The target is small nuclear ribonucleoprotein G: MSKAHPPELKKFMDKKLSLRLNGGRHVQGILRGFDPFMNLVLDESTGDHQNNIGMVVIRGNSIIMLEALERV

The starting binder is a nanobody, numbered sequentially along its chain: EVQLVESGGGVVQPGRSLRLSCAASGFTFSDYSMHWVRQAPGKGLEWIGNIFPGGYTMYNPSLKSLVTISRDDSTNTLYLQMNSLRAEDTAIYYCARTSGPGDLTMIIAYWGKGTLVTVSS

A model of the two together, with the target as the first chain:
Amino acid sequence: MSKAHPPELKKFMDKKLSLRLNGGRHVQGILRGFDPFMNLVLDESTGDHQNNIGMVVIRGNSIIMLEALERV
Amino acid sequence: EVQLVESGGGVVQPGRSLRLSCAASGFTFSDYSMHWVRQAPGKGLEWIGNIFPGGYTMYNPSLKSLVTISRDDSTNTLYLQMNSLRAEDTAIYYCARTSGPGDLTMIIAYWGKGTLVTVSS
């Protein structure tokens, strides 16, 4: 099975996501942008200690799991 | 000291185009992903797009057809070209840099003071 193609991330725009990243890291934030390679921009983001980290860029190849925290 | 100075804002008529500039200093500009973000009156931040080292761009899907981001590494300048401007494009436009070069997860940590664009008849 090939790697999953970018899902229809469009439906997740402006929704809060929870990401598990490589290296055991977690980030939550509101999806504000993406590209075909699953690079994401999140806003109002919080990191591993629930600290505000603001707007962040997430590289697609660092994402282990992506979950919507709101209905899509 | 990292400095980002936006310019090119002002009052423009609907339907016109505008190019904003951001002069960068205090770091090796060519090593960093650079971002444009705007904030309309009474609204939150809206990410417009970014340009990676080497020139690859990402855009907010809602704005993709209206904007183009480019960079000139020889002059340490980031550009935002905006077309077919409308009243809802009225905002303060910020140039921003990530916390570090080449990071897999990068906080957008350094922000200019912004330049105001007002789209009005």

All structures and outcomes here are computed, with each change in binding judged by how a prediction model scores the interface rather than by experiment.

Problem: What does the swap L104F, in the binder's CDR3, do?

Solution: Predicted affinity is about the same, and the starting design remains the incumbent. L104 makes a backbone-to-backbone hydrogen bond with target R59, whereas phenylalanine rests against target R25 and S62. Binder L45 also loses contact with target M55, so gains and losses may cancel.

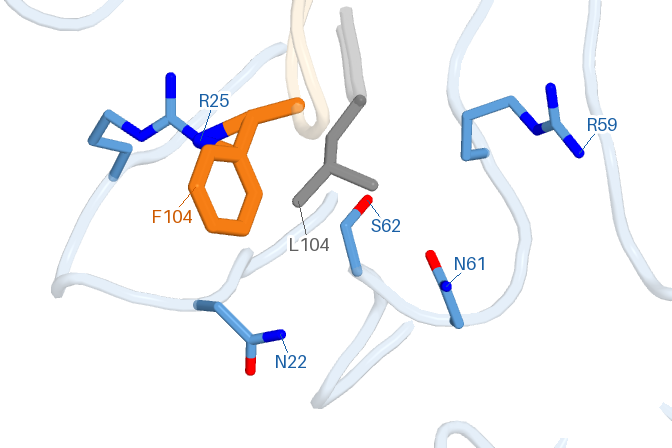
L104F is shown with the old side chain gray, the new one orange, and target residues, including R25, R59 and S62, blue. Here and below, any dashes link polar atoms that lie close in one sampled model; some don't hold up in repeat predictions, and the text doesn't count them.

Problem: How does M58H, in CDR2, fare?

Solution: It is strongly disfavored by the calculation. The methionine lies against target F34, D35 and N39, while the histidine candidate cannot be placed reliably. A flexible, nonpolar chain probably fits here better than a rigid, polar ring.

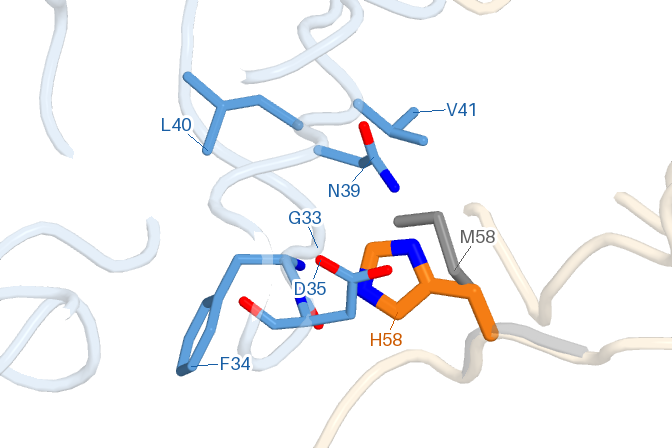
M58H is laid onto the incumbent's pose beside target F34, D35 and N39.

Problem: What follows when F52Y adds a hydroxyl in CDR2?

Solution: Predicted affinity falls. The phenylalanine leans on target R59, and with tyrosine the model settles on no convincing arrangement. The hydroxyl may be hard to accommodate, though no contact shows why.

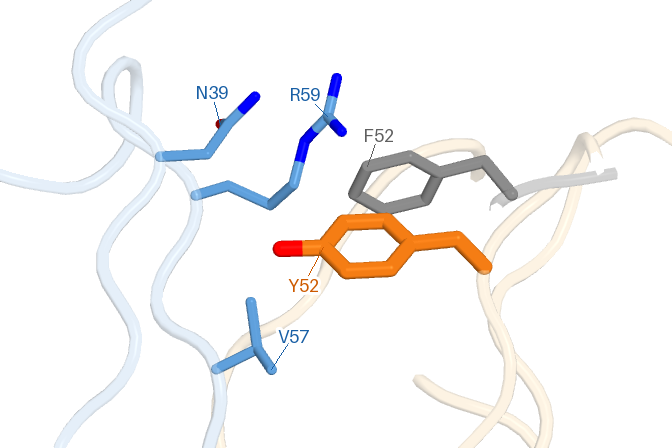
F52Y appears with target N39, V57 and R59.

Problem: Suppose CDR3 takes a proline, L104P. What then?

Solution: The candidate is about level with the incumbent, which stays. Proline touches target R25 but lacks the backbone bond to target R59, and binder L45 again parts from target M55. That bond appears dispensable.

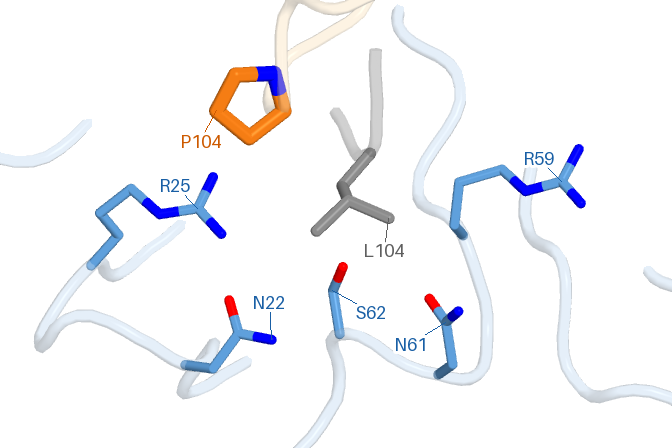
L104P is drawn near target R25, R59 and S62.

Problem: Y56F removes a hydroxyl from CDR2. How does the candidate compare?

Solution: It is predicted to bind more weakly. Y56 hydrogen-bonds to target D35 and sits against both D35 and F37. The candidate has no trustworthy pose, but phenylalanine offers no side-chain donor to a carboxylate, which is a likely cause.

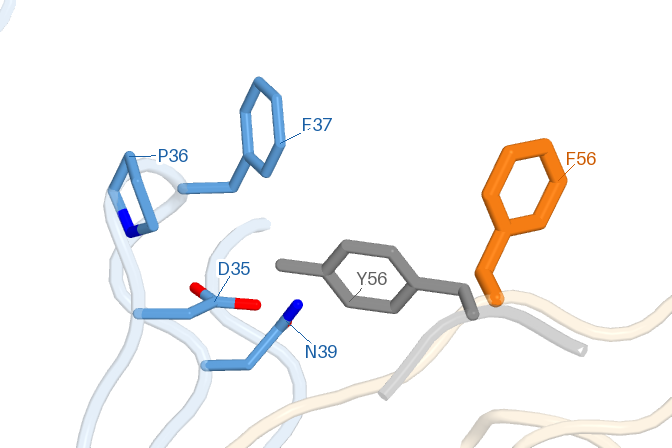
Y56F is shown beside target D35 and F37.

Problem: What comes of Y59S, further along CDR2?

Solution: Predicted affinity hardly moves, and the swap is not kept. The tyrosine only grazes target F34, and serine makes no lasting contact, so this ring seems to contribute little.

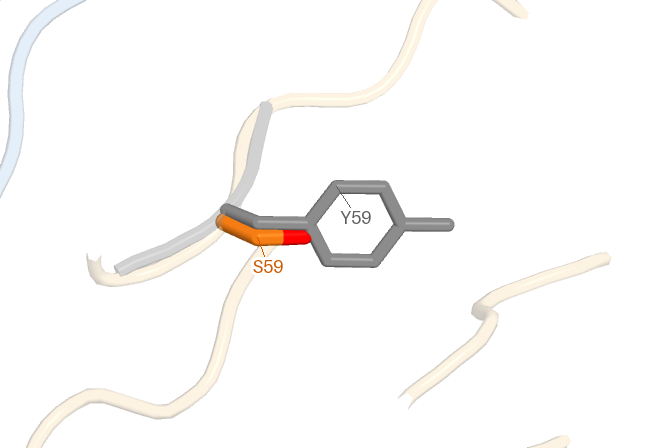
Y59S is shown with no target residue near enough to draw.

Problem: And if CDR2 receives a glycine, Y56G?

Solution: This candidate is inferior by the score. Glycine removes the side chain that meets target D35 and F37, and the predicted placement becomes uncertain. Both replacements of Y56 lack its hydroxyl, which suggests that the bond to target D35 matters.

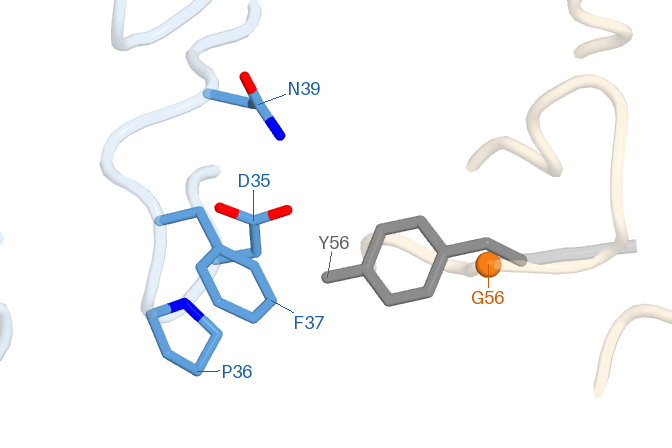
Y56G appears alongside target D35, P36 and F37.

Problem: What is the effect of F52W, a larger ring in CDR2?

Solution: Predicted affinity rises, and this candidate becomes the incumbent. Tryptophan keeps the contact with target R59 and also reaches target N39 and V57. Since tyrosine is disfavored here, the benefit plausibly comes from a broader ring surface and not from just any added bulk.

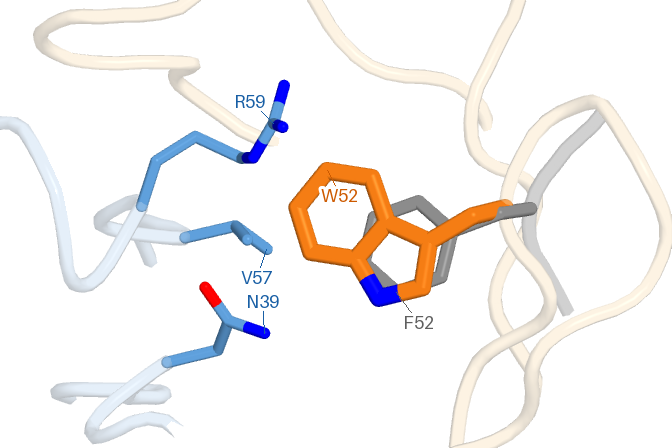
F52W is drawn with target N39, V57 and R59.

Problem: M106E puts a negative charge in CDR3. What happens?

Solution: The score is essentially unchanged, so methionine stays. The backbone bond to target V57 persists, while packing against target V57 and R59 gives way to a salt bridge with R59. It looks like an even trade.

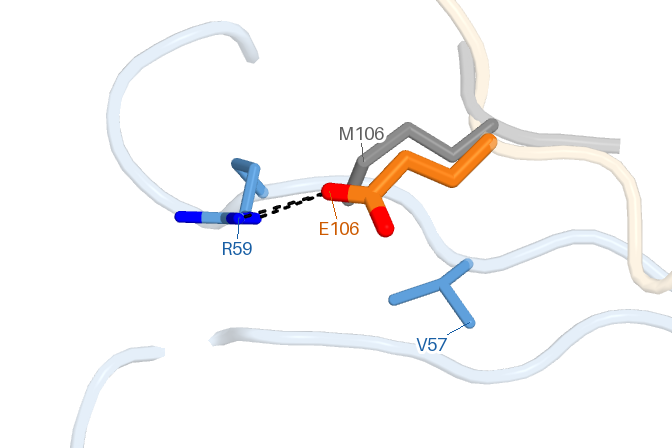
M106E is shown next to target V57 and R59.

Problem: Where does L104W, in CDR3, leave the design?

Solution: It roughly ties with the incumbent and is set aside. In the incumbent, L104 only brushes the target. Tryptophan settles against target R25 and S62 and makes a backbone bond with target R59, yet these added contacts bring no evident benefit.

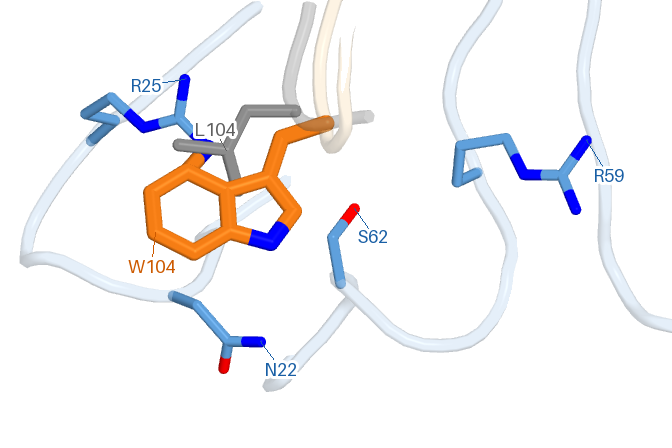
L104W appears among target N22, R25, R59 and S62.

Problem: What about T105Y, one step along CDR3?

Solution: The candidate is predicted to bind more tightly and takes over as incumbent, carrying F52W+T105Y. Threonine contacts target I58, whereas tyrosine spreads across target V27, I53 and I58. Covering this hydrophobic patch apparently outweighs the contact lost between binder I107 and target V56.

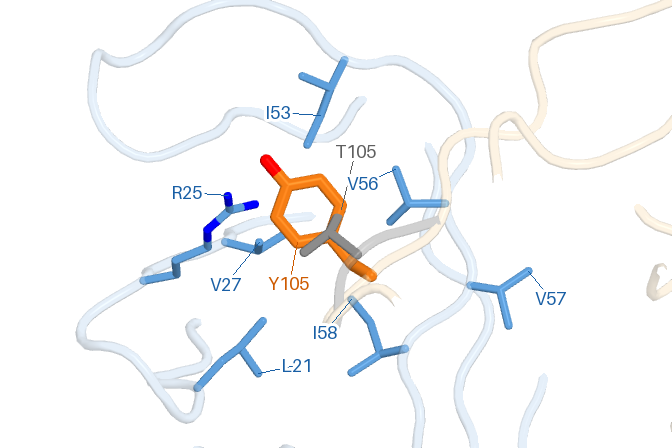
T105Y is shown with target residues including V27, I53 and I58.

Problem: How does the calculation treat M106V, a branched residue in CDR3?

Solution: Predicted affinity is lower. Valine retains the backbone bond and packing with target V57 but loses methionine's contact with target R59. Its shorter reach may matter, though contact with that arginine need not be what decides the outcome.

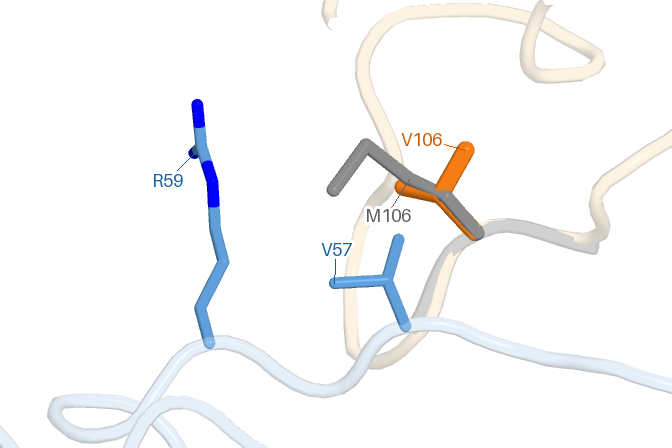
M106V is drawn beside target V57 and R59.

Problem: I108L exchanges one isomer for another in CDR3. What results?

Solution: The two designs are about equal by the score, and isoleucine remains. Leucine preserves the backbone bond and packing with target M55 but lets go of target V57. Binder I107 meanwhile gains contact with target V56, perhaps compensating.

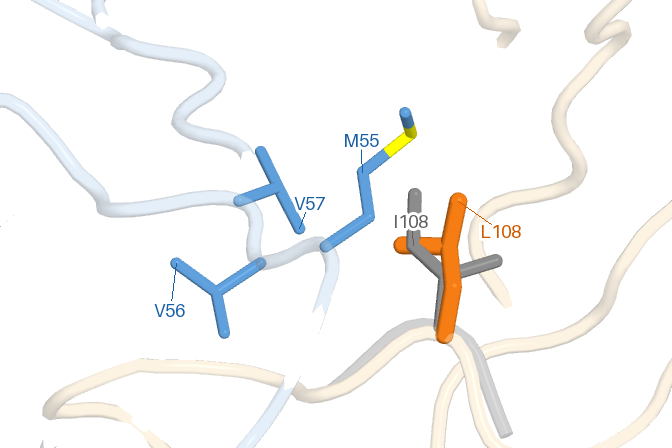
I108L appears with target M55, V56 and V57.

Problem: What does an aromatic ring do in CDR3 as M106W?

Solution: The swap is disfavored by the calculation. Like methionine, tryptophan bonds to the backbone of target V57 and lies against target V57 and R59. The contacts therefore leave the decline unexplained.

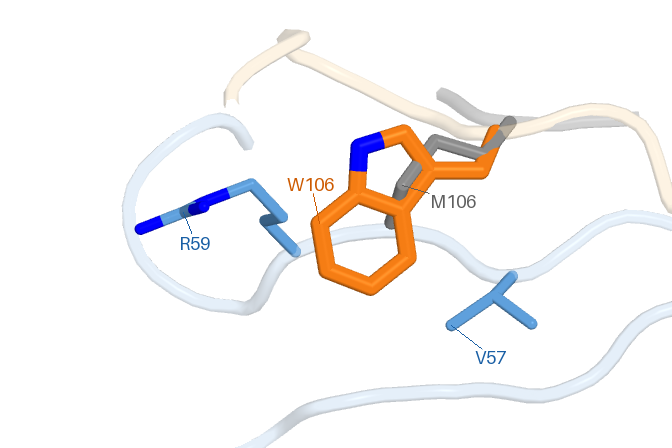
M106W is shown near target V57 and R59.

Problem: Turning to CDR1, how does H35F fare?

Solution: Predicted affinity falls. Histidine scarcely reaches target V57, and phenylalanine presses against it, but binder I108 loses its own contact there. Binder L104 gains a backbone bond to target R59, and binder Y105 replaces it against target R25. The new ring may unsettle the seating of CDR3.

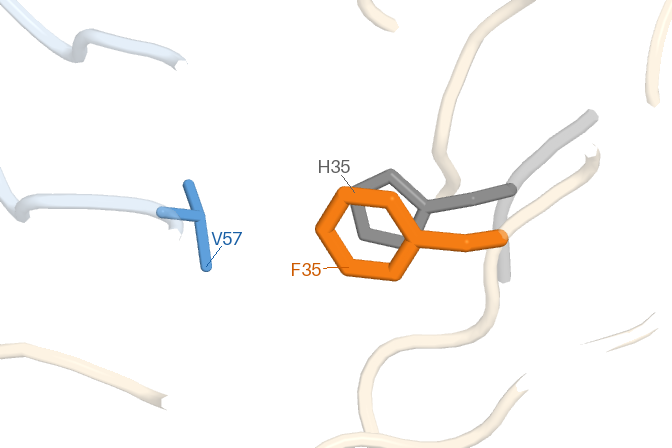
H35F is drawn with target V57.

Problem: What if I108V shortens a CDR3 side chain by one carbon?

Solution: The candidate is inferior by the score. Valine only skims target M55, without isoleucine's backbone bond to it or its contact with target V57. Binder V37, W47 and L104 also lose contact with target M55, R32 and N22, respectively. Binder D103 gains hydrogen bonds to target R59 and S62, apparently too little to offset a loosened anchor.

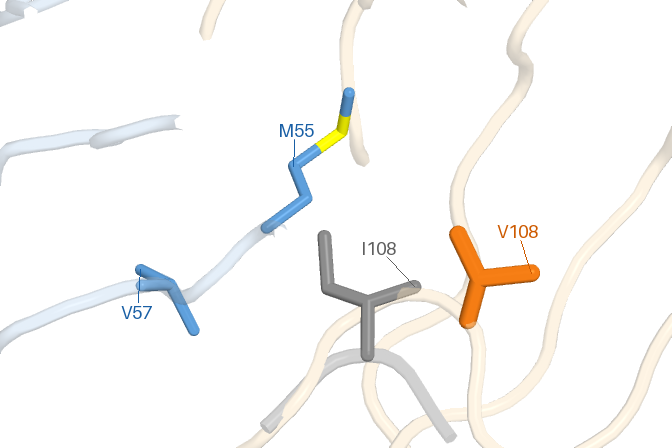
I108V appears beside target M55 and V57.

Problem: L104R brings a positive charge into CDR3. What is the verdict?

Solution: It is predicted to bind far more weakly. The incumbent's leucine now nestles against target L21, N22, R25 and S62, while the arginine candidate yields no dependable pose. Repulsion from target R25 and R59 is a reasonable inference, since bulky uncharged residues are tolerated here in earlier candidates.

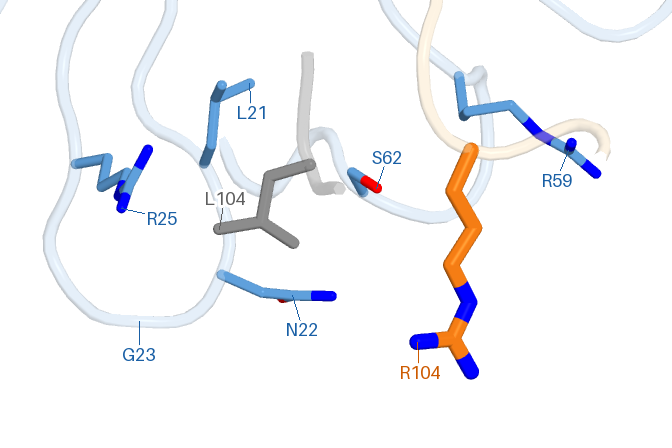
L104R is laid onto the incumbent's pose near target N22, R25 and R59.

Problem: How does L104H compare at the same position?

Solution: Predicted affinity holds steady, and leucine is retained. Histidine keeps the contacts with target L21, N22 and R25, loses target S62, and hydrogen-bonds to target R25 and the backbone of N22. Such bonds may only repay the cost of taking polar groups out of water.

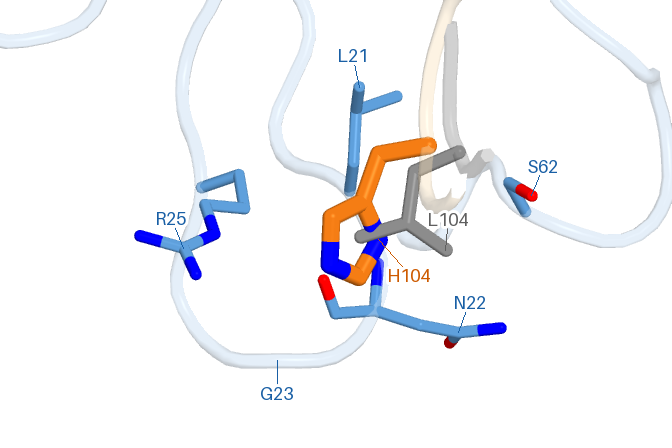
L104H is shown with target L21, N22 and R25.

Problem: What does M106E do with Y105 now beside it in CDR3?

Solution: It is superior by the score and joins the incumbent. Glutamate keeps the backbone bond to target V57 but gives up methionine's packing against target V57 and R59, with no salt bridge this time. Elsewhere, binder M58 gains contact with target V41. These contacts do not clearly explain the gain, but only T105Y separates this candidate from the earlier M106E one, so the effect seems to depend on that neighbor.

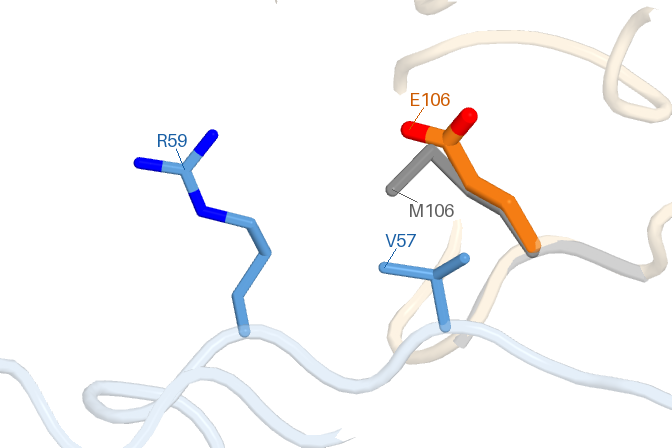
M106E is drawn alongside target V57 and R59.

The best design carries F52W+T105Y+M106E. Its predicted affinity is far higher than that of the start, although the modelled interface is only moderately confident.

Its sequence is: EVQLVESGGGVVQPGRSLRLSCAASGFTFSDYSMHWVRQAPGKGLEWIGNIWPGGYTMYNPSLKSLVTISRDDSTNTLYLQMNSLRAEDTAIYYCARTSGPGDLYEIIAYWGKGTLVTVSS

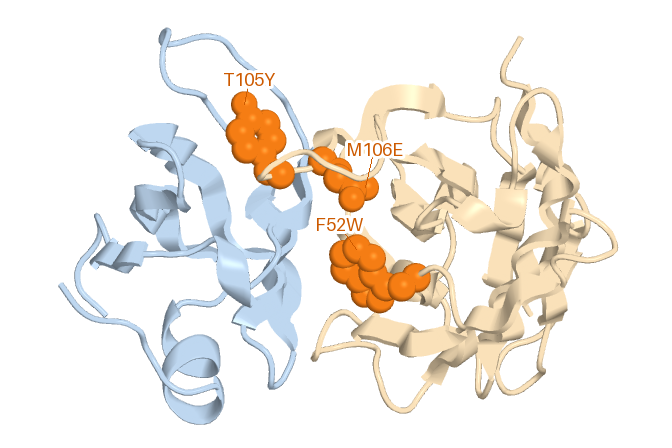
The whole complex is shown with the target pale blue, the binder pale orange, and the side chains of F52W+T105Y+M106E as orange spheres.

The predictions favor a binder whose CDR3 runs along a target strand, with backbone hydrogen bonds from binder 106 to target V57 and from binder 108 to target M55. Isoleucine or leucine suits position 108, and binder framework residues V37, L45 and W47 gather around the same target methionine. Tyrosine at binder 105 covers the hydrophobic patch of target V27, I53, V56 and I58 and hydrogen-bonds to target R25. With that tyrosine present, glutamate is the preferred residue tried at 106.

In CDR2, the calculation favors a broad tryptophan ring at 52 against target V57 and R59, a tyrosine at 56 to bond with target D35, and a flexible methionine at 58 near target F34. Binder 59 tolerates serine, and binder 104 accepts varied uncharged residues without clear gain. By these predictions, the binder should above all avoid arginine at 104 and histidine at 58, and also tyrosine at 52, loss of the hydroxyl at 56, phenylalanine at 35, valine or tryptophan at 106, and valine at 108.